# Fitting a helical minibinder to the protease Prp

How can a small protein cover a greasy surface while accommodating the charges around it? This site on Prp, a ribosomal processing cysteine protease from Bacillota, combines helices rich in alanine, leucine and isoleucine with several acidic side chains. The binder has three helices with which to meet them.

Target sequence: MIKATIYHNSRKQLCGYCISGHAGFAQKGEDIVCAAVSILAINTVNAIEQLTTTHFHCNANEQKGGYLKIILSDAEKGINHDTELLLKAMVMGLEDLSKEYKKYIRLNYEEV

Starting binder: SRFLELLARSYEAIYRNMDPDNPAEAAEAAIDILERYIAKLRERVGEDDKDLIEAVVSNLESNIDVLKELIEELS

This is the structural model for those sequences.
Amino acid sequence: MIKATIYHNSRKQLCGYCISGHAGFAQKGEDIVCAAVSILAINTVNAIEQLTTTHFHCNANEQKGGYLKIILSDAEKGINHDTELLLKAMVMGLEDLSKEYKKYIRLNYEEV
Amino acid sequence: SRFLELLARSYEAIYRNMDPDNPAEAAEAAIDILERYIAKLRERVGEDDKDLIEAVVSNLESNIDVLKELIEELS
Repeated sequence: MIKATIYHNSRKQLCGYCISGHAGFAQKGEDIVCAAVSILAINTVNAIEQLTTTHFHCNANEQKGGYLKIILSDAEKGINHDTELLLKAMVMGLEDLSKEYKKYIRLNYEEV
Repeated sequence: SRFLELLARSYEAIYRNMDPDNPAEAAEAAIDILERYIAKLRERVGEDDKDLIEAVVSNLESNIDVLKELIEELS
């Protein structure tokens, strides 16, 4: 089971995410979802770093099937347009995966 | 960049867990998912955001190329 948590601030802006189980054991159908989720999540943090001035905290651990947590710095001060767009783009992809592959990915939202 | 290393480790983990009987089929399905996602990004992007989205698409296409190389290695 891949778990994806999307964080938003008190202004309802997307401000981070946590993905786990994306690099673990793959069963039928799960390997497809693992590949797609890994690429979406890692490409998104790479894009934030390369294409925006937003700083973030990153916690990554490959044990127990993979763990990646991204929290934007100073999220309560507001999230710039480009960074918010990159997060929205990732969430669009994760939402489509969660609908198509309901048995393999769980998508949740939390306020931080 | 540390994210290139993280991405490489994610590919290694996926490679280790692919179905040994049909590893290419899973990779091809993942490529199809990513290609449909790219098409959706391009369809929905506003004019002022095109440069940002095309940079993201370029990175995704590089990732698709890595998956294609994995398929060739497994053949």

Every structure and binding outcome here comes from computation, with no experimental measurement behind it. Each mutant is built from the current lead, the best design so far, and compared with it. Mutations are always in the binder.

## 1. F3->Y and L4->E

In helix 1, binder F3 rests against target V45, N46, E49 and F56, while binder L4 has no lasting target contact. What do an added hydroxyl and an acid do here?

Prediction: The pair is neutral, and the starting design remains the current lead. Y3 keeps the ring's contacts and adds target C58, E4 stays clear of the target, and binder R9 gains a salt bridge to target E62. Keeping an aromatic ring probably preserves the fit.

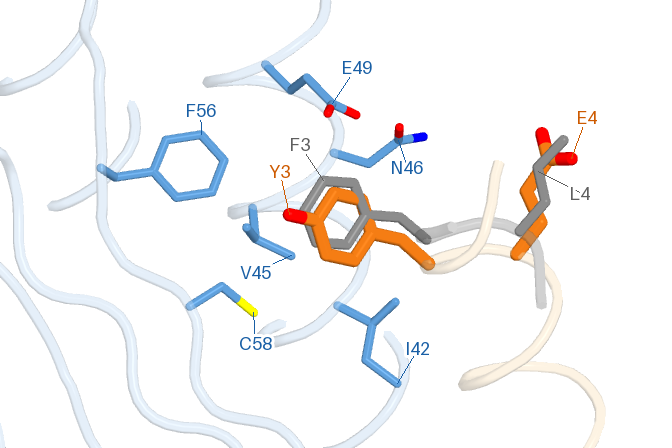
F3->Y and L4->E near target V45, N46, E49 and F56, with old side chains gray, new ones orange and target residues blue. The close-ups each come from a single predicted structure, whose polar contacts are dashed; the text follows the consensus of the predictions, so the two can differ.

## 2. A26->S and A30->L

In helix 2, binder A26 touches target D31, and binder A30 only grazes target I32 and A35. How do serine and leucine compare?

Prediction: This mutant comes out ahead and becomes the current lead. S26 hydrogen-bonds to target D31, and L30 fits against target A35, A36 and I39. The salt bridge from binder R9 to target E62 appears, though helix 1 loses contacts with target A23, G24 and A60. A polar partner for the acid and fuller hydrophobic packing could each help, but their effects cannot be separated.

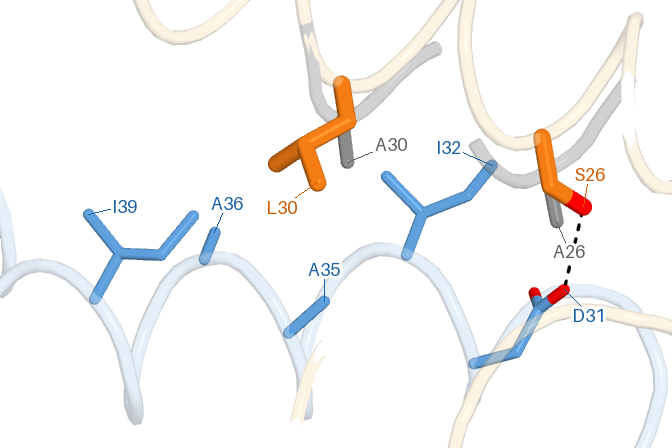
A26->S and A30->L beside target D31, I32, A35, A36 and I39.

## 3. R9->K

Binder R9, in helix 1, now pairs with target E62. Can lysine take its place?

Prediction: The swap is neutral and is not kept. K9 hardly reaches target E62, suggesting that this salt bridge contributes little.

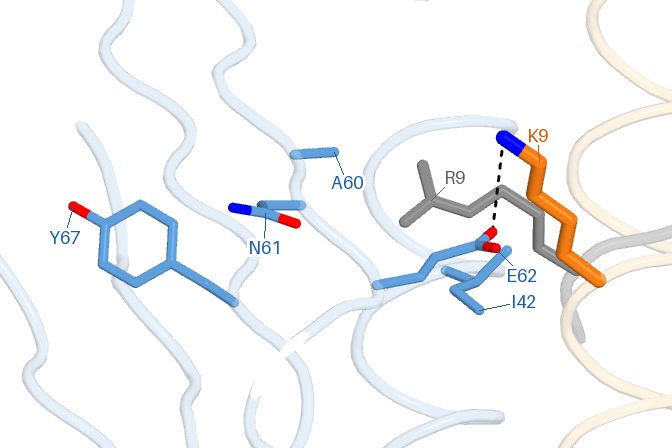
R9->K with target E62 and its surroundings.

## 4. L6->R

Binder L6, in helix 1, only brushes target I42, V45 and N46. What happens with a long, positive side chain?

Prediction: The mutant scores level with the current lead, which stays. R6 makes only glancing contact with target A60 and E62, so one loose fit apparently replaces another.

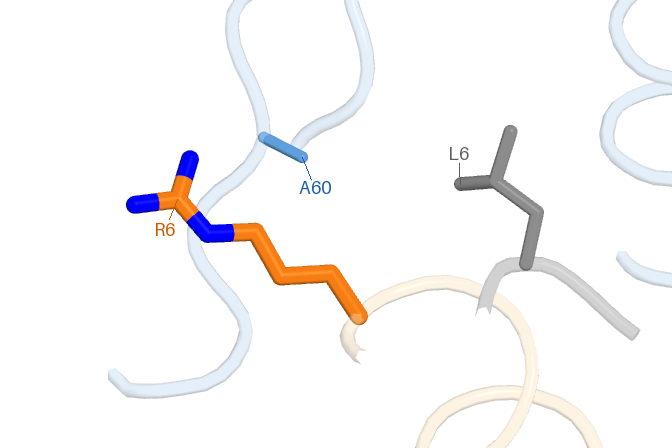
L6->R near target A60, with the old binder laid onto the new pose.

## 5. S10->V

Binder S10, in helix 1, lies against target I42. How does a branched, nonpolar residue fare there?

Prediction: The effect is positive, and this mutant becomes the current lead. V10 sits against target S38. Binder L6 gains contact with target E62, and binder A13 and N17 with target F25, while binder L30 loses target I39 and binder D19 loses target K28. Valine may be easier to bury than serine and may seat helix 1 better.

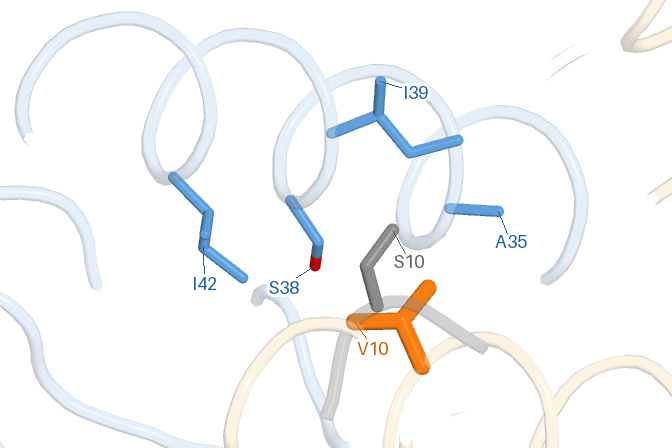
S10->V among target A35, S38, I39 and I42, with the old binder laid onto the new pose.

## 6. R9->K

With V10 in place, binder R9 both leans on target E62 and forms a salt bridge with it. How does lysine do in this setting?

Prediction: The calculation has no preference, and R9 stays. K9 retains both interactions, so either positive side chain seems to serve.

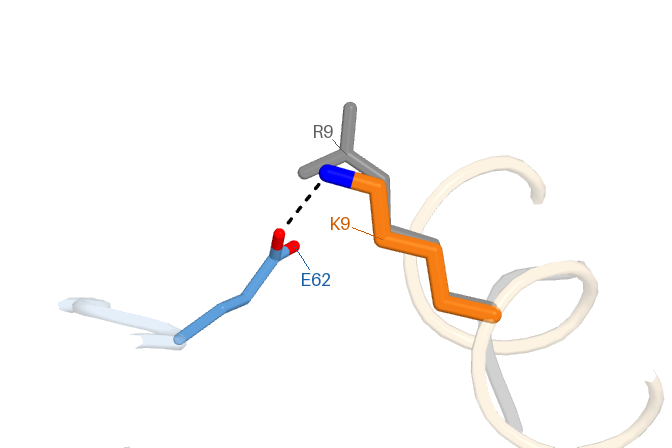
R9->K beside target E62.

## 7. L34->Y

Binder L34, in helix 2, touches target I39. What follows from replacing it with a large ring bearing a hydroxyl?

Prediction: The mutation is deleterious and is dropped. Y34 keeps target I39, reaches target A36 and hydrogen-bonds to that residue's backbone. These gains do not explain the result, though fitting a rigid, partly polar side chain into a hydrophobic spot may cost more than it returns.

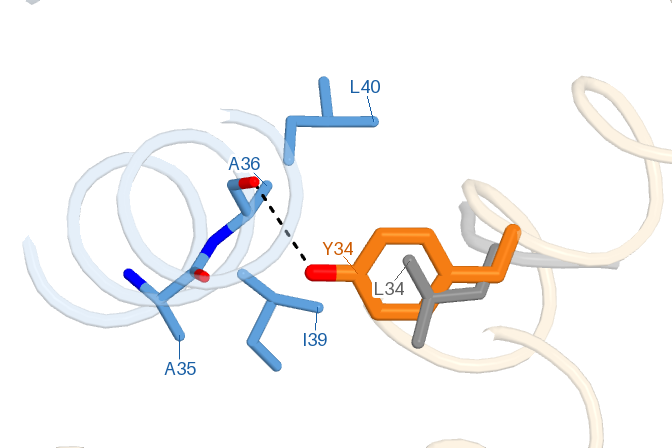
L34->Y facing target A35, A36, I39 and L40.

## 8. R9->Y and D19->N

Binder R9 pairs with target E62, and binder D19, in a loop, skims target K28. What if both charges are removed?

Prediction: The mutant scores below the current lead and is set aside. Y9 trades the salt bridge for a hydrogen bond to the backbone of target E62 and also touches target A23, while N19 has no stable contact. Lost charge attraction or the ring's bulk could be responsible, although mutant 3 argues against the salt bridge alone.

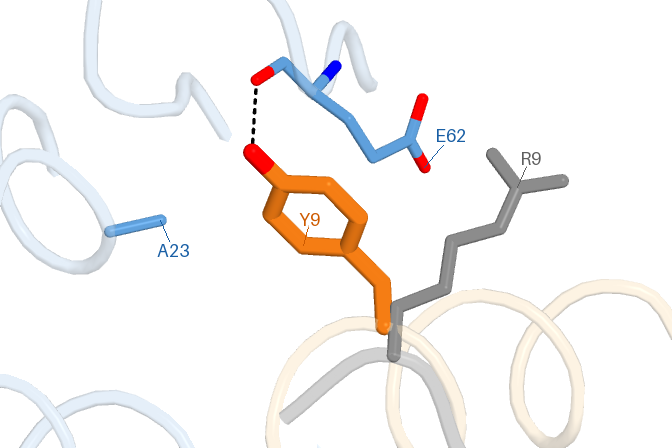
R9->Y near target A23 and E62.

## 9. Y37->W

Binder Y37, in helix 2, nestles among target L40, A89, M92 and G93 and hydrogen-bonds to the backbone of target A89. How does a larger aromatic compare?

Prediction: The effect is neutral, so Y37 remains. W37 gives up target A89 and M92, including the hydrogen bond, but reaches target A36 and L97. Binder E25 also pairs with target K28. The new interactions plausibly offset the lost ones.

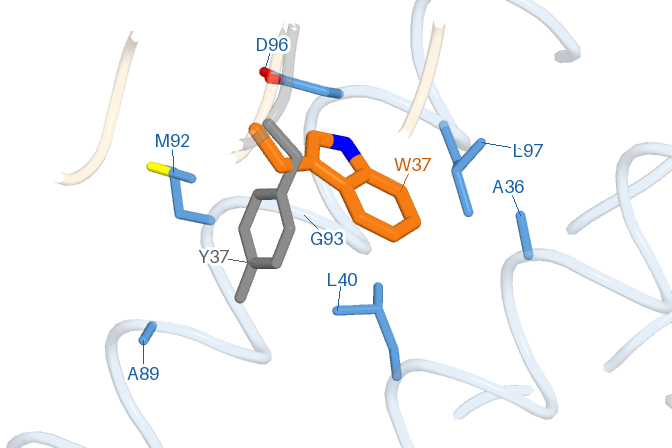
W at binder position 37 in place of Y, amid target A36, L40, A89, M92, G93 and L97.

## 10. M18->L and A55->E

Binder M18, in a loop, makes no regular target contact, and binder A55, in helix 3, touches target L51. What do leucine and glutamate bring?

Prediction: The pair is disfavored and is not retained. L18 stays off the target, and E55 still touches target L51. Binder F3 shifts from target V45, E49 and F56 to Q50. A charge against leucine may be unwelcome, but either mutation could underlie the shift.

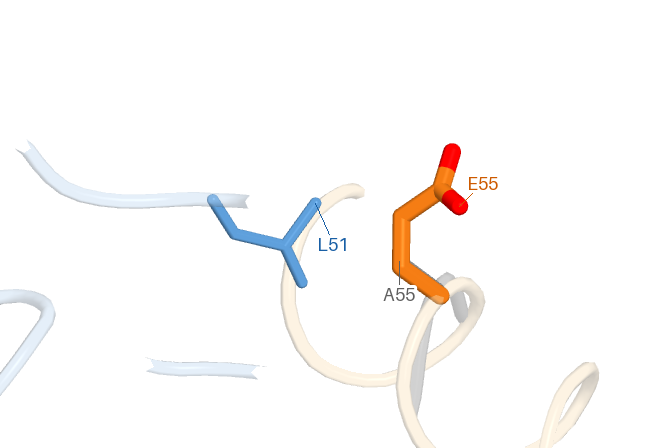
A55->E next to target L51.

## 11. R9->K and E12->R

In helix 1, binder R9 pairs with target E62, while binder E12 has no persistent partner on the target. Does lysine combined with a nearby charge reversal matter?

Prediction: The mutant about ties with the current lead, which stands. K9 keeps the salt bridge and R12 finds no partner, so the interface probably changes little.

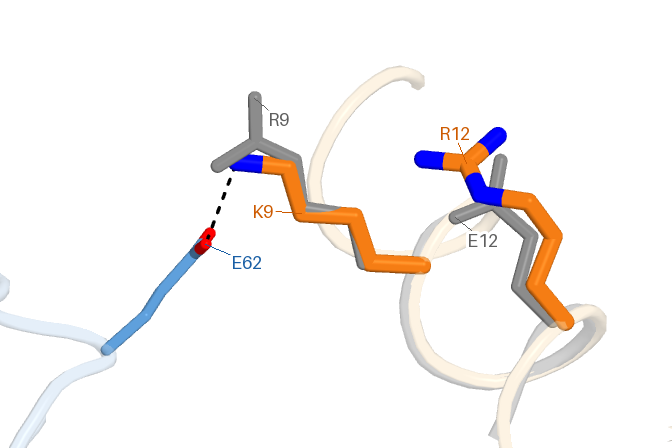
R9->K and E12->R with target E62.

## 12. V10->E and Y37->H

Binder V10 meets target S38, and binder Y37 contacts target L40, A89, M92 and G93. How do more polar residues fare at both positions?

Prediction: This mutant comes out behind and is discarded. E10 hydrogen-bonds to target S38 and touches target A23, while binder A13 loses target F25. H37 keeps the bond to the backbone of target A89 but packs only against target L40 and M92. Burying an acid, shrinking the ring, or both may account for the decline.

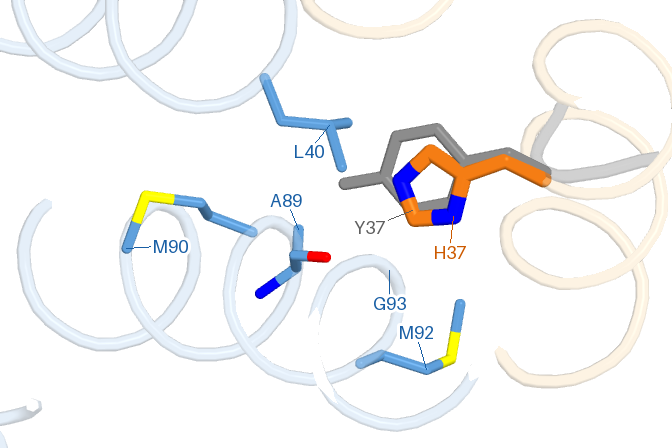
Y37->H among target L40, A89, M90, M92 and G93.

## 13. E5->R and K40->R

Binder E5, in helix 1, has no settled target contact. Binder K40, in helix 2, lies along target M92 and forms a salt bridge with target D96. What does arginine do at both positions?

Prediction: The calculation rates the pair neutral, and neither mutation is kept. R5 stays free of the target, and R40 retains both partners, probably because it preserves length and charge.

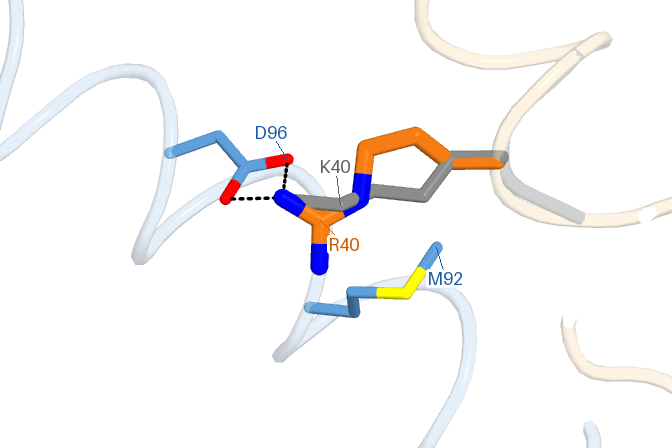
K40->R beside target M92 and D96.

## 14. N17->H and R36->A

Binder N17, in helix 1, touches target F25, and binder R36, in helix 2, forms a salt bridge with target E100. What is the effect of histidine and alanine?

Prediction: There is little net effect, and the current lead is unchanged. H17 still meets target F25, while A36 loses contact with the target. The salt bridge looks dispensable, unless histidine compensates for it.

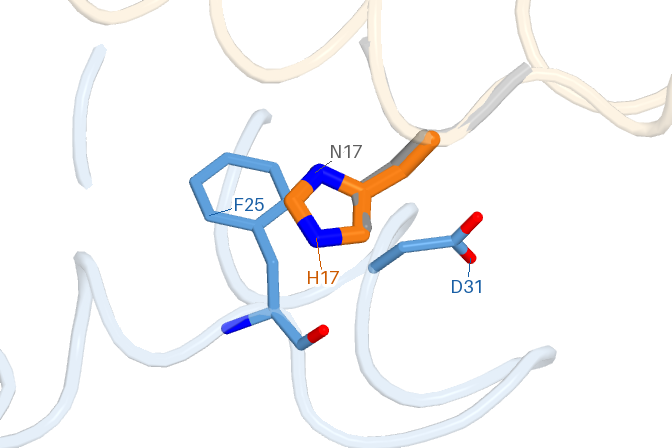
N17->H near target F25 and D31.

## 15. R2->A and R36->K

Binder R2, at the start of helix 1, grazes target C58, and binder R36 pairs with target E100. How do shorter replacements perform?

Prediction: The effect is negative, so both arginines stay. Neither A2 nor K36 holds a target contact. Mutant 14 loses the same salt bridge without penalty, which casts suspicion on R2->A, but the contacts offer no clear explanation.

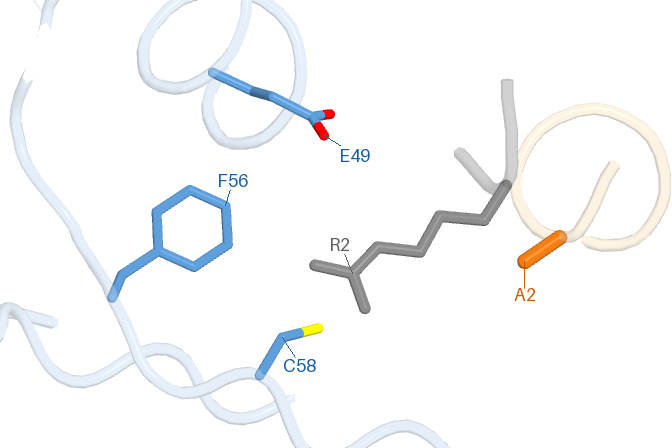
R2->A near target E49, F56 and C58.

## 16. R2->A and L41->I

Binder R2 brushes target C58, while binder L41, in helix 2, covers target A89 and M92. What happens when alanine is paired with leucine's isomer?

Prediction: The mutant scores below the current lead and is left behind. A2 is off the target, and both I41 and binder Y37 lose target M92. Branching nearer the backbone may spoil this packing, though R2->A, shared with mutant 15, could also be the cause.

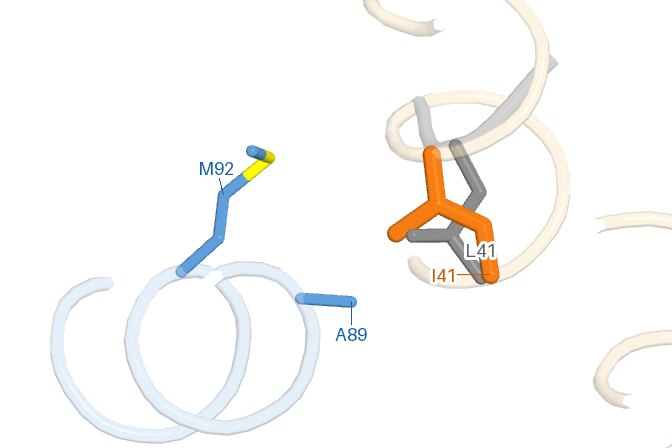
L41->I facing target A89 and M92.

## 17. L41->Y and R44->A

In helix 2, binder L41 contacts target A89 and M92, and binder R44 also lies against target M92. What comes of enlarging the first and trimming the second?

Prediction: The pair is strongly disfavored and is rejected. Y41 touches only target A89, and A44 scarcely reaches target M92. Binder Y37 loses that methionine too, and binder N63 loses its hydrogen bond to target N43. Uncovering target M92 is a plausible cause, though neither mutation is tested alone.

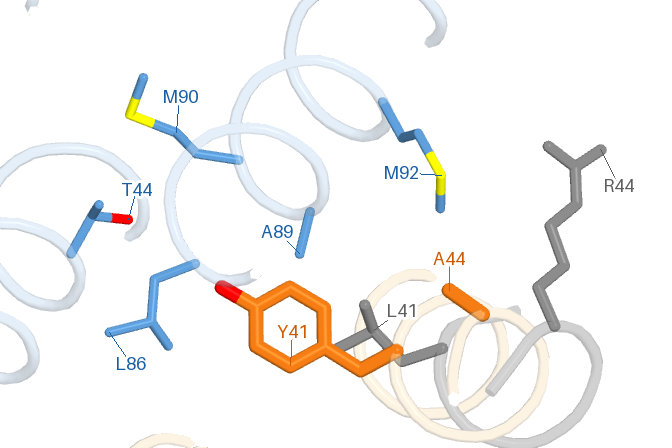
L41->Y and R44->A around target L86, A89, M90 and M92.

## 18. D49->E

Binder D49, in helix 3, hydrogen-bonds to target H81 and touches target L85, but sits near the like charge of target D82. Does a longer acid make a difference?

Prediction: The mutation is neutral and is not adopted. Binder E49 keeps only the contact with target L85. Relief from repulsion may balance the lost hydrogen bond.

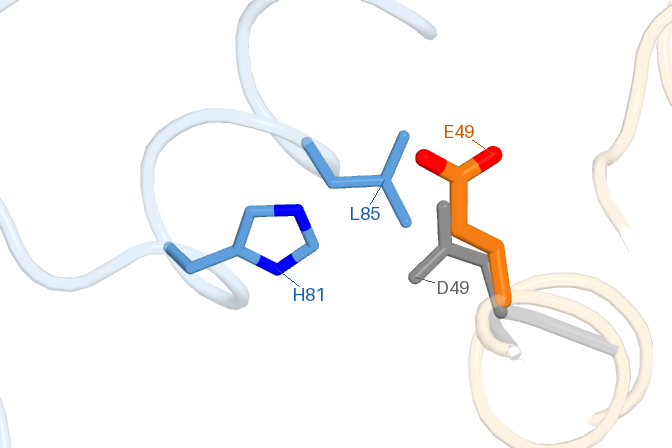
D49->E beside target H81 and L85.

## The resulting design

The best design overall is mutant 5, carrying A26->S, A30->L and S10->V. It scores above the start, and its interface is predicted with confidence.

Final binder: SRFLELLARVYEAIYRNMDPDNPAESAEALIDILERYIAKLRERVGEDDKDLIEAVVSNLESNIDVLKELIEELS

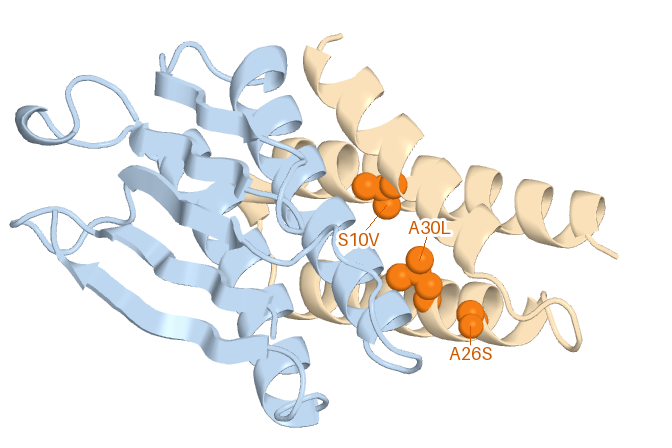
The final complex, with the target pale blue, the binder pale orange and side chains that differ from the start as orange spheres.

## What this target wants

The predictions favor nonpolar side chains of suitable shape along the target's helices. Binder position 10 prefers valine to serine beside target S38, and position 34 prefers leucine to tyrosine against target I39. Leucine at binder position 30, on target A35 and A36, is favored jointly with serine at position 26, near target D31.

Large aromatics suit binder position 3, near target F56, and position 37, near target L40 and G93. Binder L41 and R44 appear worth keeping to cover target M92. Binder I14, I33, L52, I53 and N63 also carry the modelled interface, though alternatives are untested.

The charged contacts look more forgiving. Lysine or arginine serves at binder positions 9 and 40, opposite target E62 and D96, and either acid serves at position 49.

The calculations argue against trading hydrophobic fit for an extra hydrogen bond. With less certainty, because the mutations come in pairs, they also discourage acids at binder positions 10 and 55, tyrosine at 9, histidine at 37, alanine at 2, and changes that leave target M92 less covered.